# Changes to a minibinder against the Thermotoga ferric uptake regulation protein

The target is the ferric uptake regulation protein from Thermotoga.

Target sequence: MRMTKNREAVFEIIESSRVPLTAEEIHRKLDVNLSTVYRALKFLEERNLVGSFSVGGPRYFFKKKRHYHFLICEKCGKLFPFEECVDEFLEKLQKKYDFSEESHLFLIHGICKECKKEVEK

Starting binder sequence: MDNLYIEIIRPLDGDDVEIKVTVTLNDDDIEVYIYRREDGEEELIDETDDRELARSLIELARRVRQ

All structures and effects on binding here are computed predictions, with no experimental test behind them.

## Trial 1: Tyr5 to Arg, Ser56 to Leu, Leu57 to Met

Changing binder Tyr5 to Arg, Ser56 to Leu and Leu57 to Met is worth a look, because predicted binding hardly moves. On the first strand, Arg5 keeps the tyrosine's backbone pairing and packing with target His109 and adds a hydrogen bond to it. In the helix, Met57 still meets target Phe106 but trades target Val86 for Phe89, while position 56 has no lasting contact either way. The starting sequence remains the working design.

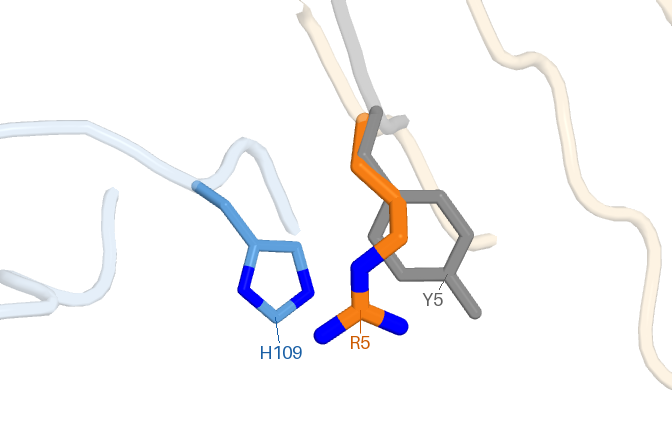
Binder Tyr5 to Arg beside target His109, with the old side chain gray, the new one orange and the target blue. In every panel, a dashed line is a polar contact in that particular model; the text counts only contacts that most of the models share.

## Trial 2: Ile8 to Val, Leu60 to Phe

Changing Ile8 to Val and Leu60 to Phe leaves the binder's predicted hold looser than the working design's. Beforehand, strand residue Ile8 rests against target Phe89, Leu90 and Phe106, and helix residue Leu60 against target Glu84, Val86 and Phe106. The variant cannot be placed reliably. Valine may underfill one site or phenylalanine crowd the other, and both are dropped.

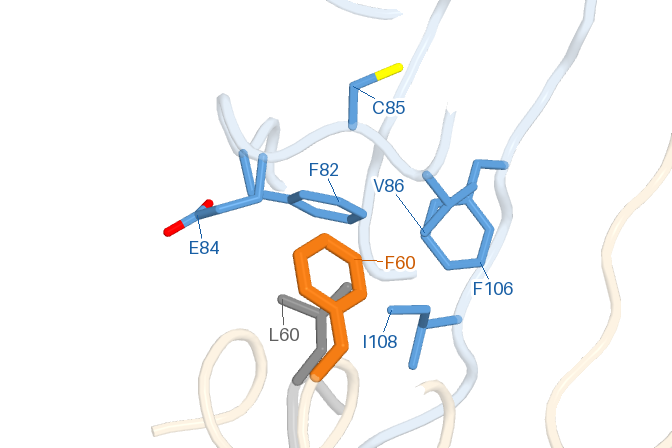
Binder Leu60 to Phe among target Phe82, Glu84, Val86 and Phe106.

## Trial 3: Arg63 to Glu

Introduced into the working design, Arg63 to Glu produces no net change in predicted binding. This helix arginine has no stable target partner, whereas the glutamate puts a negative charge near target Glu84. Elsewhere, binder Leu12 gains contact with target Phe99. Any repulsion appears small or offset, and Arg63 stays.

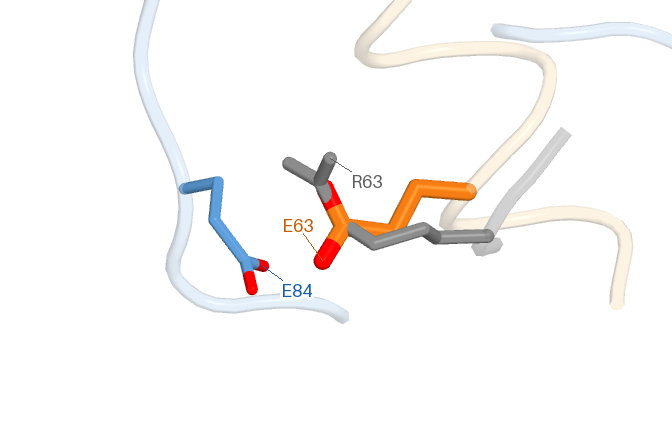
Binder Arg63 to Glu near target Glu84.

## Trial 4: Ile6 to Thr, Leu12 to Glu

The binder pair Ile6 to Thr and Leu12 to Glu merits a note, because modeled binding stays level. Ile6 packs against target Phe106, while the smaller, more polar threonine only grazes target Phe106 and Leu107. Loop position 12 goes from no lasting contact to brushing target Ser100, and binder Leu60 picks up target Cys85. Full packing at position 6 seems dispensable here. Neither change is kept.

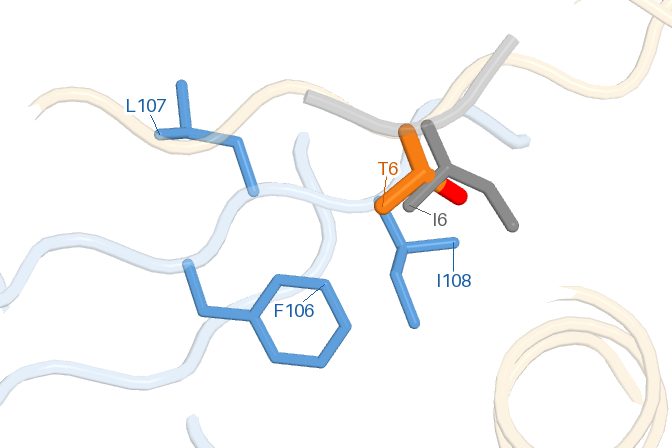
Binder Ile6 to Thr beside target Phe106, Leu107 and Ile108.

## Trial 5: Arg65 to Gln

Arg65 to Gln leaves the binder's computed hold as it was. Near the helix end, arginine lies against target Ile108 and Gly110 and hydrogen bonds to the backbone of target His109. Glutamine bonds instead to the backbone of target Ile111 and touches target Leu71, which binder Val64 loses. The backbone bond to target Lys116 persists. The exchange looks even, and Arg65 stays.

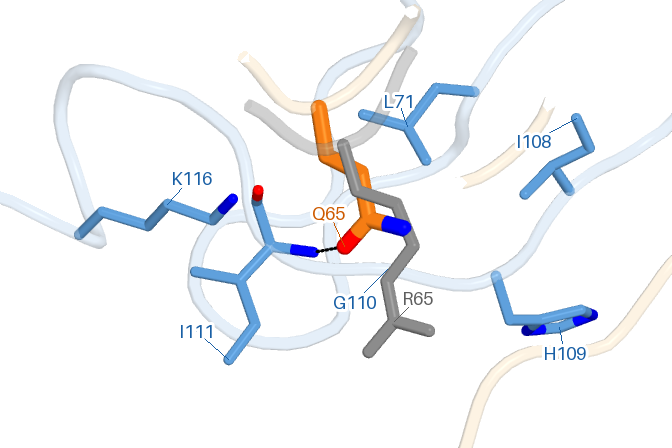
Binder Arg65 to Gln with target Leu71, Ile108, His109, Ile111 and Lys116.

## Trial 6: Ile6 to Val, Val21 to Leu, Arg65 to Lys

Made together in the working design, Ile6 to Val, Val21 to Leu and Arg65 to Lys produce a loss in predicted binding. Originally, Ile6 meets target Phe106, second-strand Val21 meets target Phe89 and Leu93, and Arg65 lies along target Ile108 to Gly110. Each swap is chemically conservative, and without a dependable pose the contacts cannot explain the loss. All are discarded.

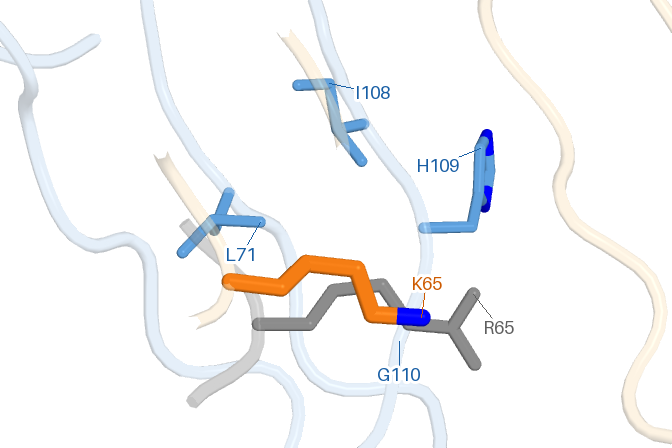
Binder Arg65 to Lys with target Leu71, Ile108, His109 and Gly110.

## Trial 7: Ile9 to Tyr, Leu12 to Ile, Leu60 to Val

Changing binder Ile9 to Tyr, Leu12 to Ile and Leu60 to Val is worth a look, because it improves predicted binding. Position 9 keeps its backbone pairing with target Leu105, and its packing moves from target Leu107 to Leu105. In the loop, Ile12 settles against target Phe99, where leucine had no steady partner. Val60 retains the leucine's contacts with target Glu84, Val86 and Phe106. The added nonpolar loop contact may help, but no change is isolated. All three enter the working design.

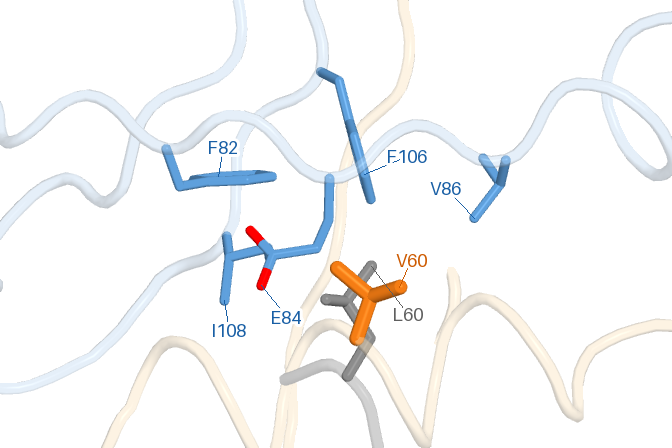
Binder Leu60 to Val among target Phe82, Glu84, Val86 and Phe106.

## Trial 8: Ile8 to Leu, Pro11 to Ala

With Ile8 to Leu and Pro11 to Ala, the binder's expected hold matches the working design's. Leu8 covers target Phe89, Leu90 and Phe106 as isoleucine does, and also reaches target His104. Both proline and alanine only skim the target around Glu102 and Ser103. Position 8 apparently accepts another hydrophobic side chain of equal size. Neither change is carried forward.

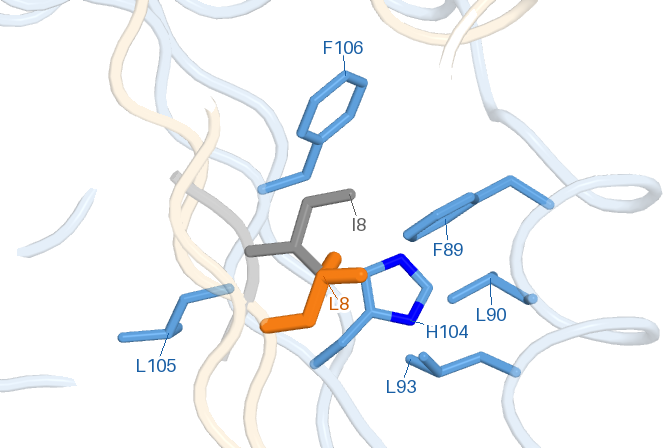
Binder Ile8 to Leu with target Phe89, Leu90, His104 and Phe106.

## Trial 9: Ile6 to Leu, Glu7 to Gln

Introduced into the working design, Ile6 to Leu and Glu7 to Gln produce no net change in modeled binding. The pose shifts, however. Binder position 7 pairs with target Leu105 instead of Leu107, and binder Tyr5 with target Leu107 instead of His109. Position 6 keeps target Phe106 and adds Phe89 and His104. A slip of two residues preserves which way a strand's side chains face, which may explain the tolerance. The working design is unchanged.

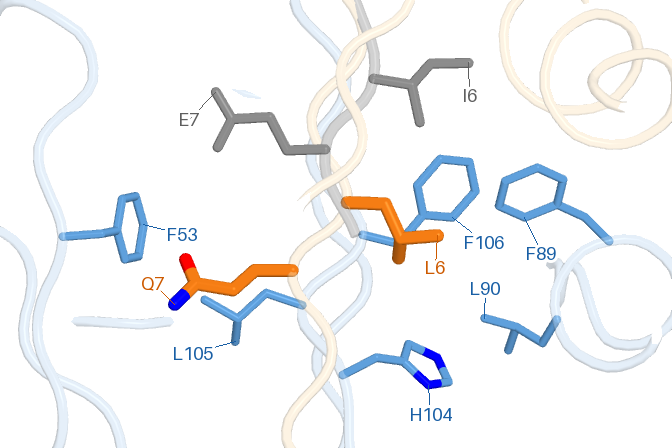
Binder Glu7 to Gln and Ile6 to Leu, with the old binder laid onto the new pose, near target Phe89, His104, Leu105 and Phe106.

## Trial 10: Val64 to Asp

Binder Val64 to Asp deserves attention, because it severely impairs predicted binding. From the helix, valine nestles against target Leu71, Phe82 and Ile108, while the aspartate variant has no trustworthy pose. The likely cost is stripping water from a charge to set it against nonpolar side chains. Val64 stays.

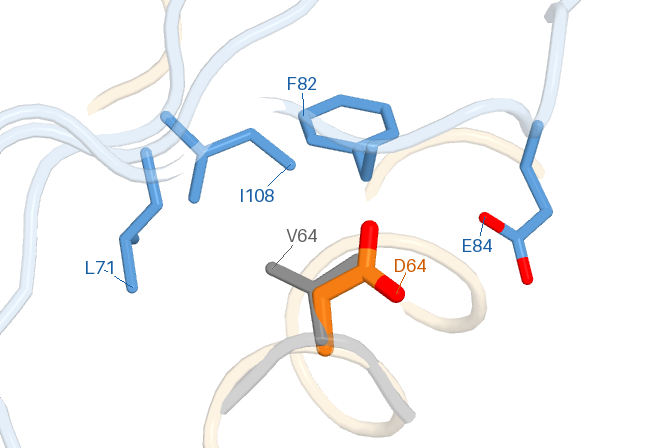
Binder Val64 to Asp among target Leu71, Phe82, Glu84 and Ile108.

## Trial 11: Val64 to Trp

Val64 to Trp leaves the binder's predicted hold looser than the working design's. No reliable pose emerges to compare with valine's fit against target Leu71, Phe82 and Ile108. Tryptophan is hydrophobic but much larger, so together with aspartate it suggests that this site needs a compact, nonpolar side chain. The change is dropped.

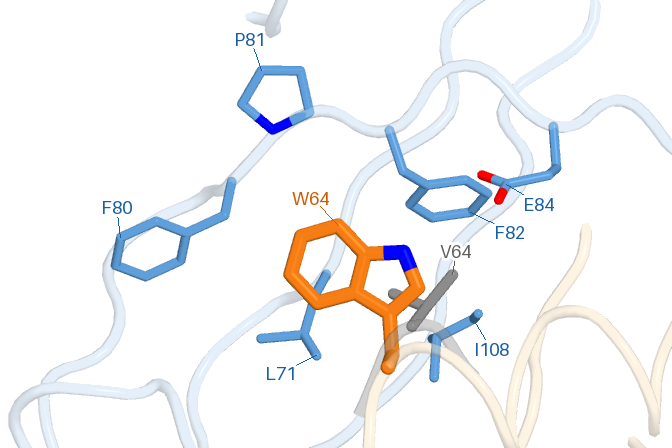
Binder Val64 to Trp with target Leu71, Phe80, Phe82 and Ile108.

## Trial 12: Leu57 to Met

Placed alone in the working design, Leu57 to Met produces no net change in computed binding. The helix leucine touches target Val86, Phe89 and Phe106, and methionine keeps the first two. A flexible nonpolar chain of similar size seems an adequate substitute, but Leu57 is retained.

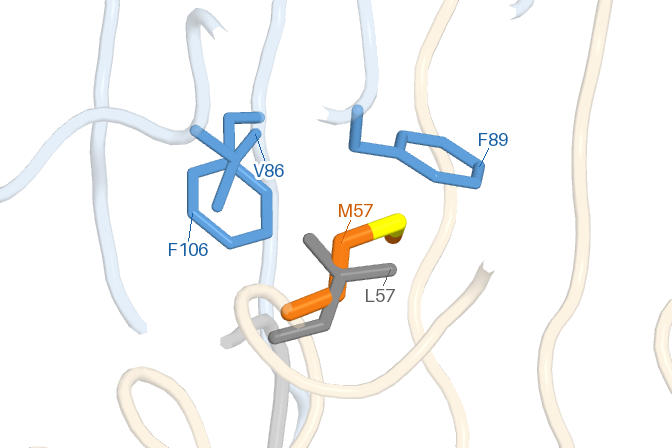
Binder Leu57 to Met beside target Val86, Phe89 and Phe106.

## Trial 13: Arg10 to Ser, Leu57 to Met

Changing binder Arg10 to Ser and Leu57 to Met is worth a look, because it greatly improves predicted binding. From the first strand, Arg10 hydrogen bonds to target Gln94 and the backbone of target Leu90, and lies across target Phe99 and Glu101. Serine engages just Glu101, through packing and a hydrogen bond. Met57 again gives up target Phe106. Elsewhere, binder Arg65 regains its bond to the backbone of target His109, and binder Val21 loses target Leu93.

Since Met57 alone is neutral, the gain points to Ser10, possibly in cooperation with it. A short polar group may fit here without the cost of immobilizing a long arginine. Both changes join the working design.

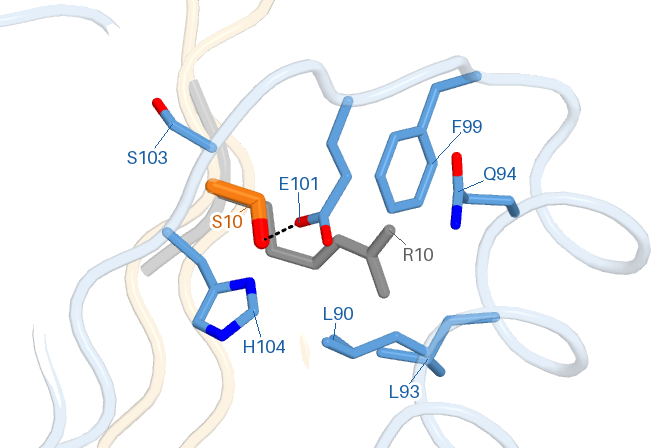
Binder Arg10 to Ser with target Leu90, Gln94, Phe99 and Glu101.

## Trial 14: Tyr9 to Asp, Val21 to Met

Tyr9 to Asp with Val21 to Met leaves the binder's modeled hold far looser. In the working design, Tyr9 covers target Leu105 and Leu107, and Val21 touches target Phe89. The variant cannot be positioned with confidence. A charge facing leucines, or a longer side chain crowding position 21, could each be responsible. Neither is kept.

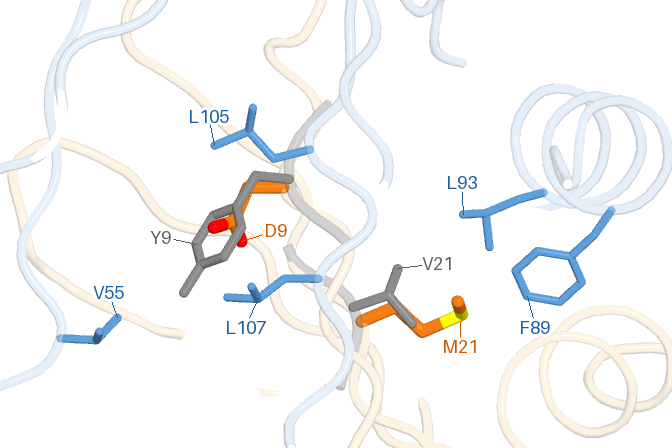
Binder Tyr9 to Asp and Val21 to Met with target Phe89, Leu93, Leu105 and Leu107.

## Trial 15: Asp13 to Lys

Introduced into the working design, Asp13 to Lys produces a gain in predicted binding. The loop aspartate has no persistent target contact at this stage. Lysine pairs backbone to backbone with target Ser100 and lies against target Ser100 and Glu102. Binder Pro11 gains a backbone bond with target Glu102, and binder Ile19 and Val21 both reach target Leu93. The strand pairing seems to extend into the loop, perhaps helped by reversing a negative charge near the target's glutamates. Lys13 is carried forward.

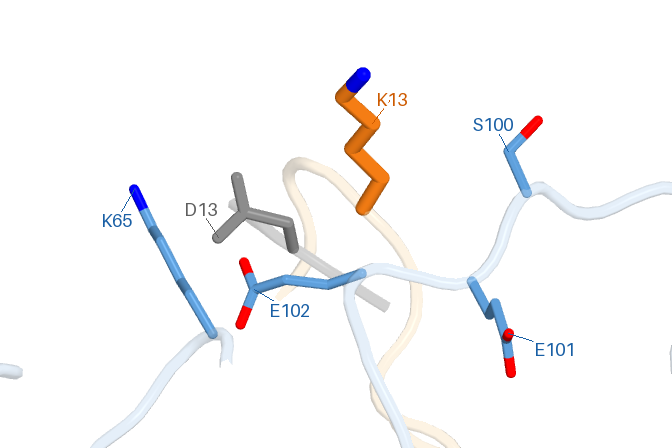
Binder Asp13 to Lys with target Lys65, Ser100, Glu101 and Glu102.

## Trial 16: Lys13 to Arg, Ile34 to Val, Asp46 to Lys

Changing binder Lys13 to Arg, Ile34 to Val and Asp46 to Lys merits a note, because it sharply impairs predicted binding. Arg13 only brushes target Ser100, and the backbone bonds to target Ser100 and Glu102 disappear. On the third strand, the shorter Val34 keeps target Tyr97 but loses Leu93. On the fourth, Asp46 forms a salt bridge with target Lys96 and a hydrogen bond with target Tyr97; lysine forfeits both and brings like charges together. Any of these could contribute, and all three changes are discarded.

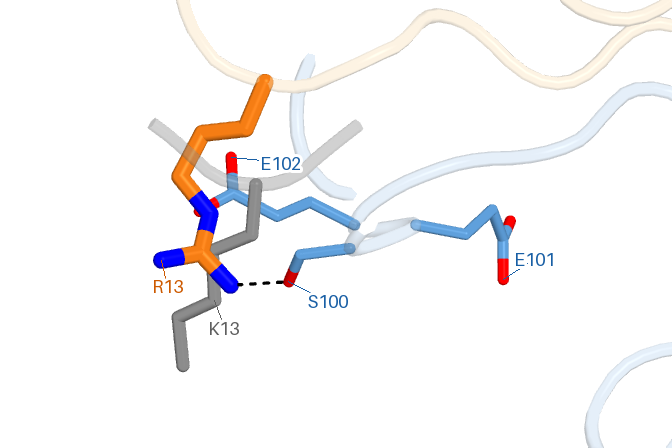
Binder Lys13 to Arg beside target Ser100, Glu101 and Glu102.

## Trial 17: Leu53 to Phe

Leu53 to Phe leaves the binder's expected hold about where it was. Either helix residue rests on target Phe89, and Phe53 adds a backbone hydrogen bond to target Lys92. Among other adjustments, binder Arg55 gains a salt bridge with target Glu88, while binder Ile34 loses target Leu93. The added contacts bring no evident benefit, and Leu53 stays.

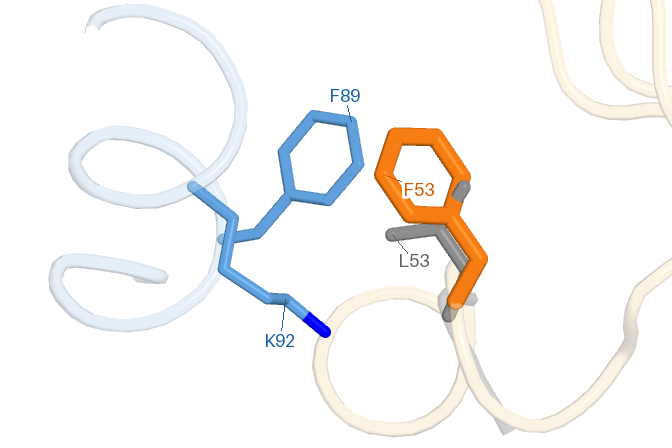
Binder Leu53 to Phe beside target Phe89 and Lys92.

## Trial 18: Tyr5 to Arg, Arg65 to Leu

In the working design, Tyr5 to Arg and Arg65 to Leu produce no net change in predicted binding. Arg5 again preserves the contacts with target His109 and adds a hydrogen bond. Leu65 keeps target Ile108 and Gly110, loses the arginine's bond to the His109 backbone, and takes over target Leu71 from binder Val64. Both positions seem tolerant, perhaps because their own backbone bonds survive. Neither change is adopted.

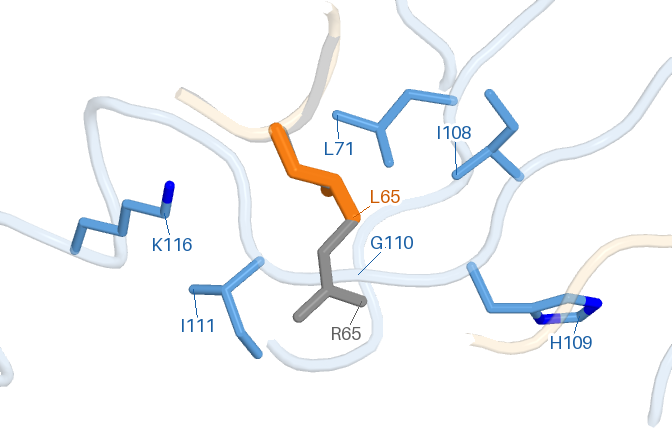
Binder Arg65 to Leu with target Leu71, Ile108, His109 and Gly110.

## Trial 19: Ile8 to Leu, Arg65 to Leu

The binder pair Ile8 to Leu and Arg65 to Leu is worth a look, because computed binding stays about level. Leu8 retains the isoleucine's contacts with target Phe89, Leu90 and Phe106. Leu65 again trades a hydrogen bond for packing against target Leu71, at the expense of binder Val64. Nonpolar coverage seems largely preserved, and the working design stands.

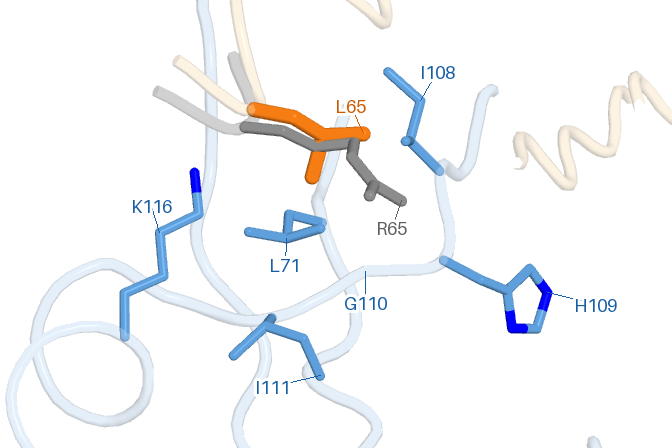
Binder Arg65 to Leu with target Leu71, Ile108, Gly110 and Lys116.

## The resulting design

The best design is the one from trial 15, carrying Ile9 to Tyr, Arg10 to Ser, Leu12 to Ile, Asp13 to Lys, Leu57 to Met and Leu60 to Val. It is predicted to bind far better than the start, with a confidently modeled interface.

Final binder sequence: MDNLYIEIYSPIKGDDVEIKVTVTLNDDDIEVYIYRREDGEEELIDETDDRELARSMIEVARRVRQ

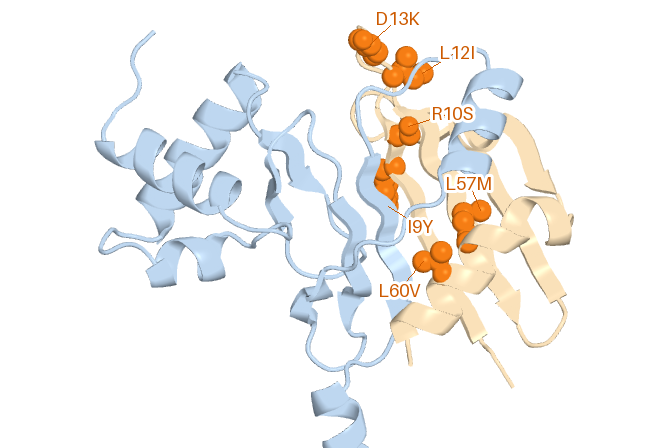
The whole final complex, with the target pale blue, the binder pale orange and side chains that differ from the start as orange spheres.

## What this target wants from a binder

The predictions favor a binder strand whose positions 5, 7 and 9 pair with the backbone of target His109, Leu107 and Leu105, continuing through binder Pro11 and Lys13 to target Glu102 and Ser100. The clearest gains come with a small polar serine at 10, facing target Glu101, and lysine at 13. Binder Tyr9, Ile12 and Val60 are supported only as a group.

Around this strand, the models favor nonpolar side chains of moderate size: isoleucine or leucine at 8 against target Phe89, Leu90 and Phe106, leucine or methionine at 57 against target Val86 and Phe89, and valine at 64 against target Leu71, Phe82 and Ile108. Binder Ile19, Val21 and Ile34 cover target Leu93, while the acidic binder Asp46 complements target Lys96 and Tyr97. Binder positions 5 and 65 allow some variety.

The predictions argue most directly against aspartate or a bulky ring at binder position 64. Aspartate at 9, larger residues at 21, lysine at 46 and phenylalanine at 60 also call for caution, though each appears only alongside other changes.